# Reading side-chain swaps in a nanobody against uS19

The starting design is a 124-residue nanobody, modelled against small ribosomal subunit protein uS19. All structures here are computed, and every effect on binding is a prediction drawn from them, with nothing measured.

Target sequence: MGRSSKKGPYIDPKLKKKIDELNRTGERRVIRTWARDCTIFPEMVGHTIAVHDGRRHVPIYITEQMVGHKLGEFAPTRTYRGHGKDAERTTRRR

Starting nanobody: QVQLQESGGGLVQAGGSLKLSCTASGLTFGYYLLGWFRQIARKKREFVASINGDSGIANYLDSVKGRFIISRDDAKNTLYLQMNSLKPEDTAVYYCAAIVLDESGGDLTLREYWGQGTQVTVSS

Predicted structure:
């Protein structure tokens, strides 16, 4: 795992190491990452990961249903979605 | 000094509804992850729902999907959980949580805040 995206799921080595450390110690802390293309693997479930969306880190609580998806799917970039407030499913207050 | 205060819990018959509220002080809901968790007696705290403060994207535990709706009112600094079609297995202490990203000072600081919990009891 950790191969290029052309050959299969990408597992970011730095993120994997941090997850493995937290699971070994039983600690739960928010993990910051830039690895939007990292596939969500089962050991991540129950952790909060702050994923960069091009402007800031967006925290995501990892659930079992997310396993196999990419981290970036849950922190969409805002450039192509216009003003960042008007996505019908993503904002209700406008 | 961030504080989260839950309200709206109580006793309800199966099939009924409750709306939980979580009011924040000391922070403005914005670029944060906001969520509800629950603790059923003698079990680990369980994720229920989350909403991303910036994108508005919500995620739900499969067993509550379609019955629970997470929302927020930024003007009131309040997070909500509308719970419909309640079942006895929904009985738990419900906790509000916020993951706050503090970008002041050039560094990104991550903090978790939790409320004290509100009891929801669903009788058959």

Numbering runs sequentially along each chain, without an antibody numbering scheme.

The binder uses its three CDR loops and part of its framework. In CDR1, Y31 rests on target R56, and L33 on target P59, I60 and Y61. Framework residues F37 and F47 also meet target Y61. In CDR2, D54 pairs with target R78 and I57 touches target P76. From CDR3, I99, L101, L108 and L110 lie across the target's strands.

Each mutant is compared with the parent, meaning the best design up to that point.

## D54→V

Is D54→V expected to increase the binder's affinity for the target?

Prediction: No; no change is expected. In the parent, this CDR2 aspartate forms a salt bridge with target R78 but sits near the like charge of target D53. Valine removes attraction and repulsion together, which might cancel out, though the mutant cannot be placed reliably enough to tell. The parent stays.

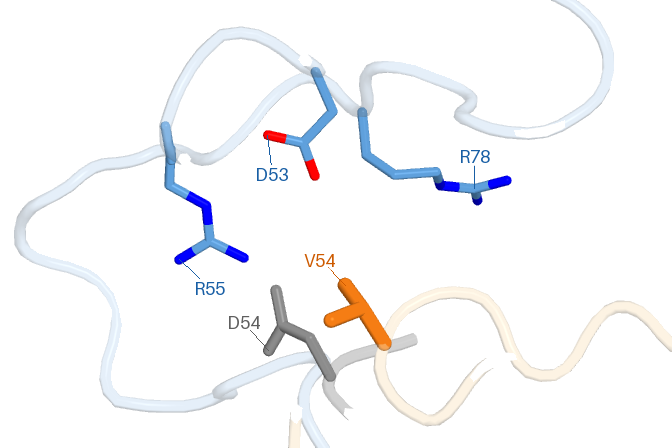
D54→V near target D53, R55 and R78, with the old side chain gray, the new one orange and target residues blue. Dashes in these pictures mark polar contacts in a single prediction; the text goes by what most predictions agree on, which may be fewer bonds.

## E112→Q

If we make E112→Q, do we lose affinity?

Prediction: Yes, affinity is expected to fall. Glutamine keeps the shape of this CDR3 glutamate but drops its charge. E112 has no consistent partner in the parent and the mutant's pose is uncertain, so the contacts leave the loss unexplained. E112 is kept.

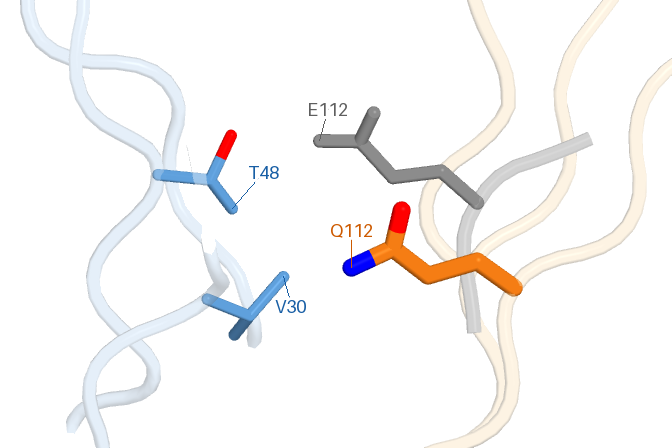
E112→Q, shown with target V30 and T48.

## L110→F

Is the L110→F mutant a better binder than the parent?

Prediction: No, they are on par in the model. Leucine and phenylalanine at this CDR3 position both lie against target V30. The spot seems to accept either greasy side chain, and the larger ring finds no new partner. Leucine remains.

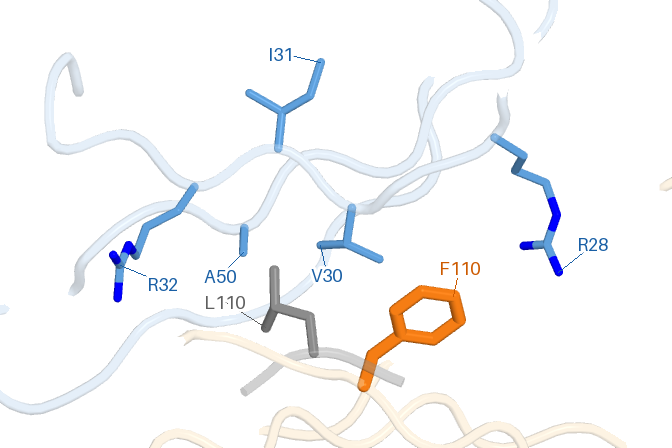
L110→F beside target R28, V30, I31, R32 and A50.

## S55→F

Is S55→F expected to raise affinity?

Prediction: No; it should stay about level. The CDR2 serine makes no lasting contact in the parent. Phenylalanine offers much more nonpolar surface, but with no dependable pose for the mutant, there is no evidence that it is used. The swap is dropped.

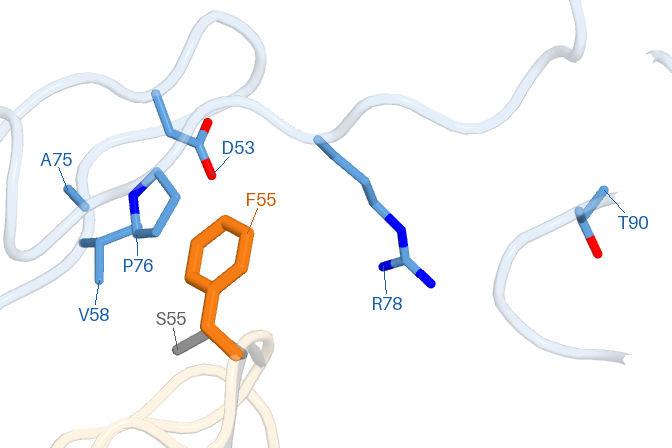
S55→F with nearby target residues, including D53, V58, P76 and R78.

## G30→D and L33→V

If we make G30→D and L33→V together, do we lose affinity?

Prediction: No, we are predicted to gain it. Both swaps are in CDR1. Binder position 30 has no regular target contact as glycine or aspartate. L33 reaches target P59, I60 and Y61, whereas the shorter valine touches only P59. The pose shifts, and binder Y31 gains a hydrogen bond to target R56.

A smaller side chain may let the binder settle differently, but neither swap is tested alone, so the credit belongs to the pair. This mutant becomes the parent.

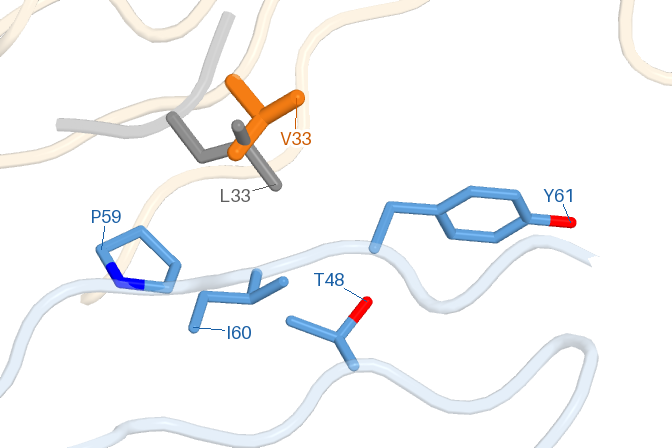
L33→V facing target T48, P59, I60 and Y61.

## D107→E and L108→E

Is the mutant with D107→E and L108→E a better binder than the parent?

Prediction: No, it is expected to be poorer. In the parent's CDR3, D107 has no settled contact, while L108 lies on target V30 and R32. A charged glutamate is a poor substitute for leucine against valine, which could explain the loss. However, the swaps come together and the mutant's placement is unreliable. Neither is kept.

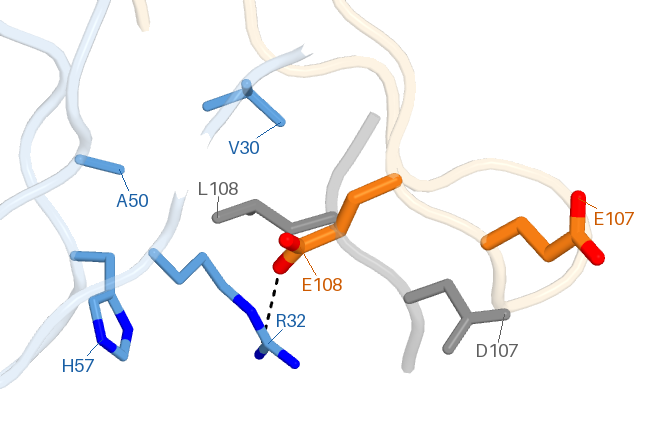
L108→E and D107→E, with target V30, R32, A50 and H57.

## I99→L

Is I99→L expected to increase affinity?

Prediction: Yes, an increase is expected. This CDR3 isoleucine touches target T48 and Y61, and leucine keeps only Y61. Elsewhere, binder L101 picks up target V58, while binder Y31 loses its hydrogen bond to target R56. Leucine is just as large but branches farther from the backbone, so the gain may come from a better fit of the loop. L99 is carried forward.

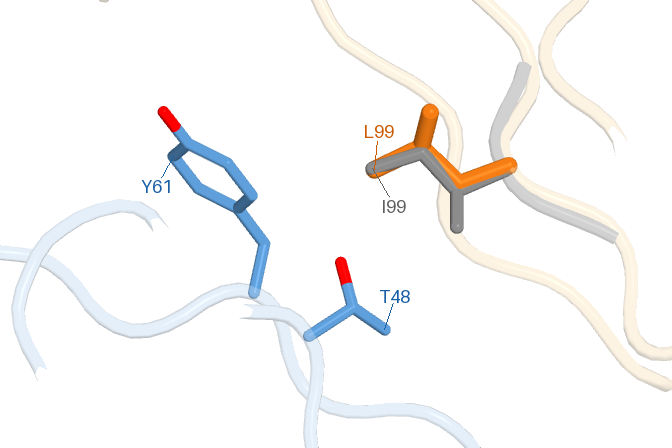
I99→L next to target T48 and Y61.

## E112→I

If we make E112→I, do we lose affinity?

Prediction: Yes, a large fall is predicted. In the current parent, E112 forms a salt bridge with target R28. Isoleucine cannot pair with arginine, and the mutant has no trustworthy pose. Together with the glutamine result, this suggests that the negative charge matters, although the bridge was not evident in that earlier parent. E112 stays.

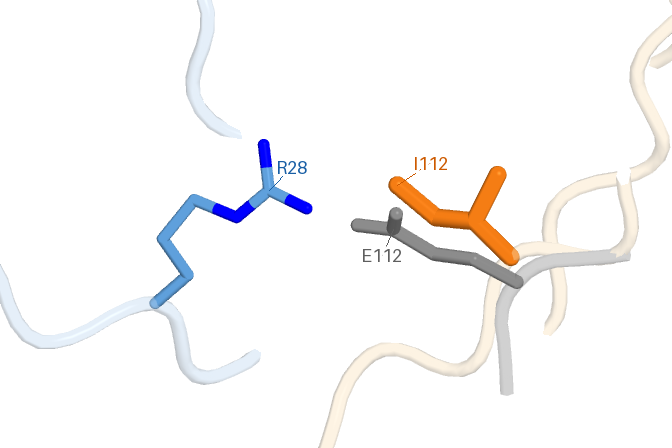
E112→I near target R28, with the mutant laid onto the parent's pose.

## F29→N

Is the F29→N mutant a better binder than the parent?

Prediction: Yes, it is modelled as the better binder. Neither side chain at this CDR1 position holds a contact with the target, but the neighbouring binder D30 gains a salt bridge to target R56. Trading a bulky ring for a small polar group may let the loop present that aspartate. The mutant is the new parent.

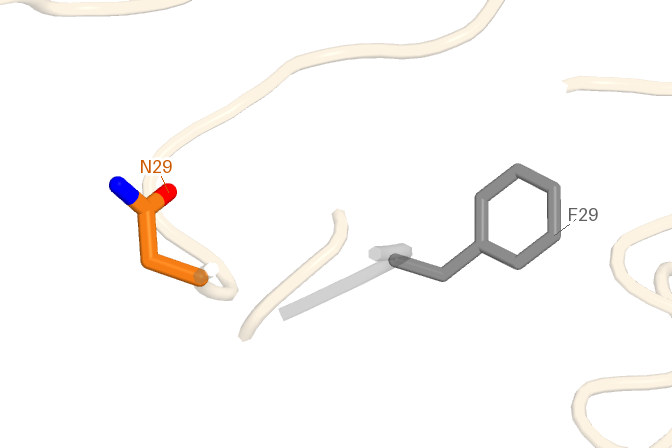
F29→N, with the parent laid onto the mutant's pose and no target residue close enough to draw.

## L108→I

Is L108→I expected to improve affinity?

Prediction: No; no change is expected. Both isomers sit against target V30 and R32, where a hydrocarbon side chain can cover the valine and the nonpolar stem of the arginine. Branching appears to matter little at this CDR3 position. The parent keeps leucine.

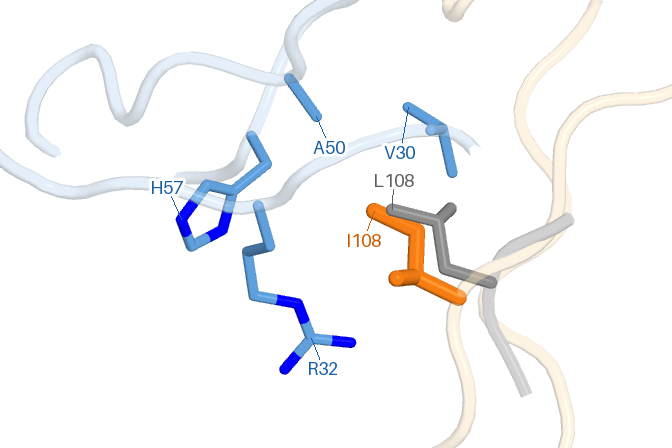
L108→I beside target V30, R32, A50 and H57.

## D54→Q

If we make D54→Q, do we lose affinity?

Prediction: No, predicted affinity holds. D54 now forms salt bridges with target R56 and R78, still close to target D53. Glutamine gives these up and leans on target V58, and binder D30 also loses its bridge to target R56. New packing and relief from repulsion plausibly offset the lost charge pairs. The parent is unchanged.

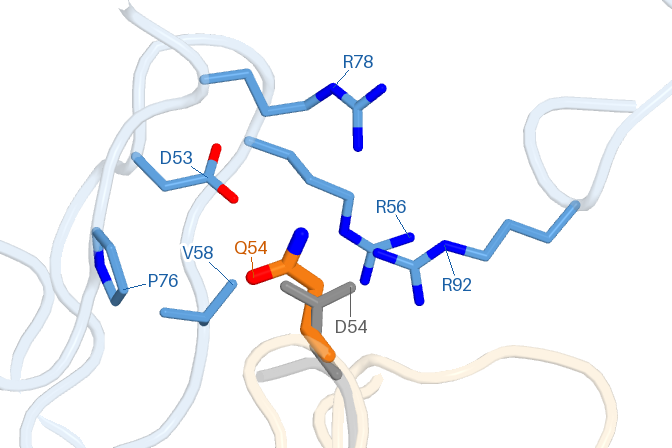
D54→Q among target residues including D53, R56, V58 and R78.

## N59→Y

Is the N59→Y mutant a better binder than the parent?

Prediction: No, it is predicted to be poorer. The CDR2 asparagine rests on target M66. Tyrosine keeps that contact and reaches target F74, but binder I57 loses its own hold on F74. The ring seems to displace a neighbour that was already serving that spot. N59 remains.

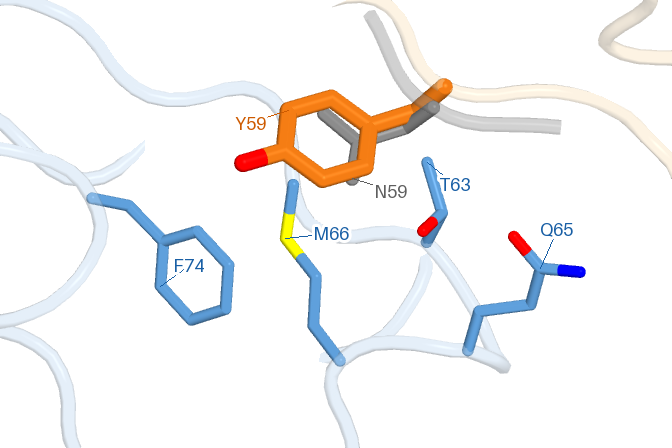
N59→Y near target T63, Q65, M66 and F74.

## N52→Y

Is N52→Y expected to increase affinity?

Prediction: No; a large decrease is expected. This CDR2 asparagine hydrogen-bonds to the backbone of target P59. Tyrosine instead bonds to the backbone of target Y61 and contacts target I60, M66 and F74, while binder D54 loses its salt bridge to target R56. Despite the added packing, the ring probably disturbs a close fit that the short amide allows. The swap is discarded.

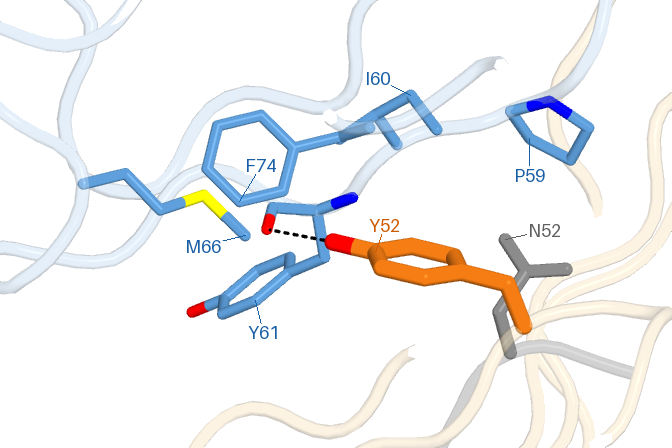
N52→Y with target P59, I60, Y61, M66 and F74.

## D54→V

If we make D54→V in the current parent, do we lose affinity?

Prediction: No, a gain is expected. Valine exchanges the aspartate's salt bridges with target R56 and R78 for packing against target V58 and R78, and removes the like charge beside target D53. Binder D30 loses its bridge to target R56, and binder L101 leaves target V58.

Glutamine also removed the charge but only broke even, so compact nonpolar packing is the likelier advantage. The same valine made no difference in the starting design, suggesting that it depends on the intervening swaps. V54 is carried forward.

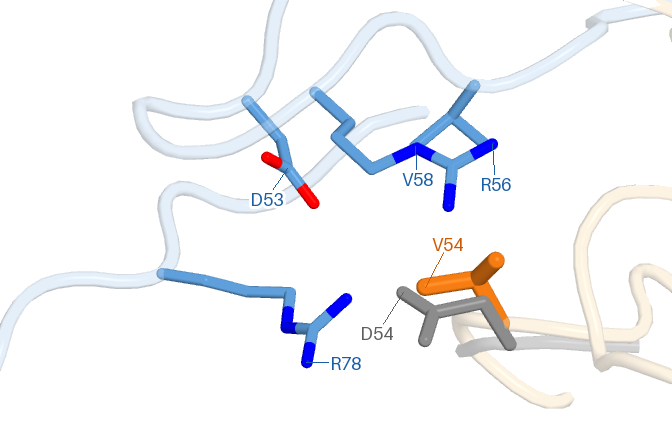
D54→V beside target D53, R56, V58 and R78.

## A58→T

Is the A58→T mutant a better binder than the parent?

Prediction: No, they are computed to be on par. Neither alanine nor threonine at this CDR2 position engages the target consistently, so the added hydroxyl has no evident partner there. Alanine stays.

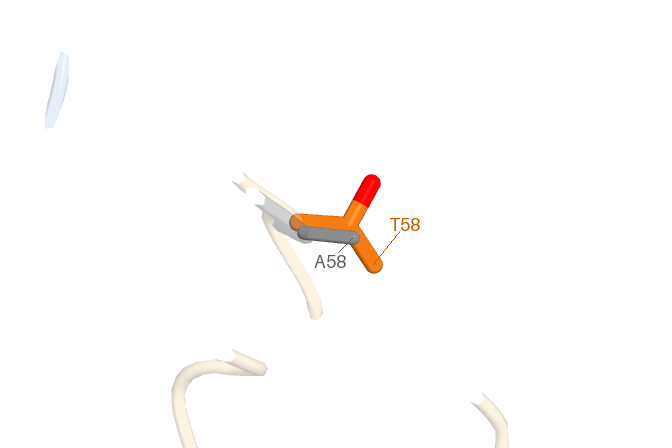
A58→T, with no target residue near enough to draw.

## D107→E

Is D107→E on its own expected to raise affinity?

Prediction: No; it should be about the same. The aspartate has no stable contact, and the longer glutamate only grazes target R32. This points toward L108→E as the cause of the earlier double mutant's loss, though the parent has changed since then. D107 is kept.

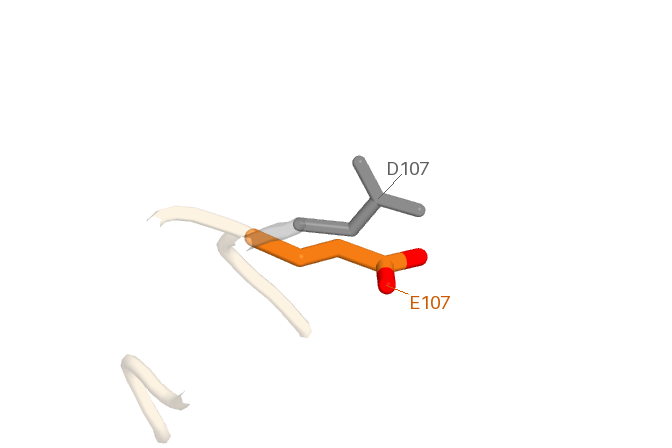
D107→E, with no target residue within drawing range.

## L101→D

If we make L101→D, do we lose affinity?

Prediction: Yes, modelled affinity falls sharply. This CDR3 leucine covers target V30, A50 and P59. Aspartate keeps P59 and forms a salt bridge with target R32, but leaves V30 and A50. Binder E103 comes to rest on target R56, while binder V33 loses target P59. The new charge pair apparently cannot repay the cost of putting a carboxylate on a nonpolar patch. L101 stays.

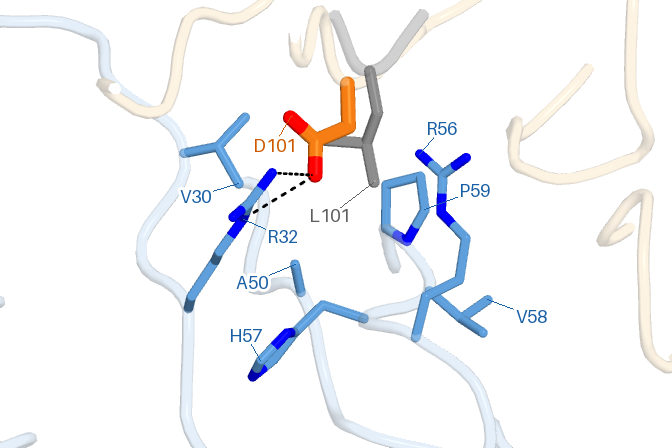
L101→D with target residues including V30, R32, A50 and P59.

## The resulting design

The best design carries F29→N, G30→D, L33→V, D54→V and I99→L. It is predicted to bind far better than the start, and its interface is modelled with confidence.

Final nanobody: QVQLQESGGGLVQAGGSLKLSCTASGLTNDYYVLGWFRQIARKKREFVASINGVSGIANYLDSVKGRFIISRDDAKNTLYLQMNSLKPEDTAVYYCAALVLDESGGDLTLREYWGQGTQVTVSS

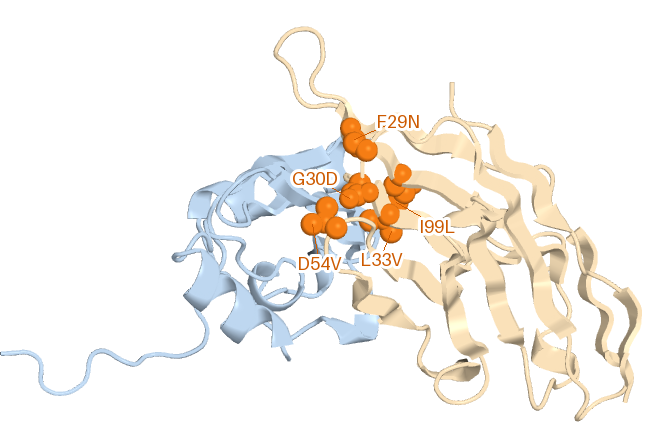
The whole final complex, with the target pale blue, the binder pale orange and the side chains that differ from the start as orange spheres.

## What uS19 wants from a binder

The predictions favor nonpolar cover for the target's strands. Binder L101 lies over target V30, A50 and P59, flanked by L108 and L110, which also meet V30. Isoleucine is tolerated at 108 and phenylalanine at 110. Binder F37, F47 and L99 gather on target Y61, with leucine preferred to isoleucine at 99.

They also favor compact side chains elsewhere: binder V33 on target P59, V54 against target V58 and R78 once the other swaps are in place, and N59 on target M66. The polar features to preserve are binder N52, bonded to the backbone of target P59, and the negative charge of binder E112 opposite target R28. Binder N29 appears to help indirectly.

The predictions argue against tyrosine at binder positions 52 and 59, an uncharged residue at 112, and an acid at 101 or, less certainly, 108. Although this target is rich in arginine, a new salt bridge is not expected to help when it costs well-fitted nonpolar packing.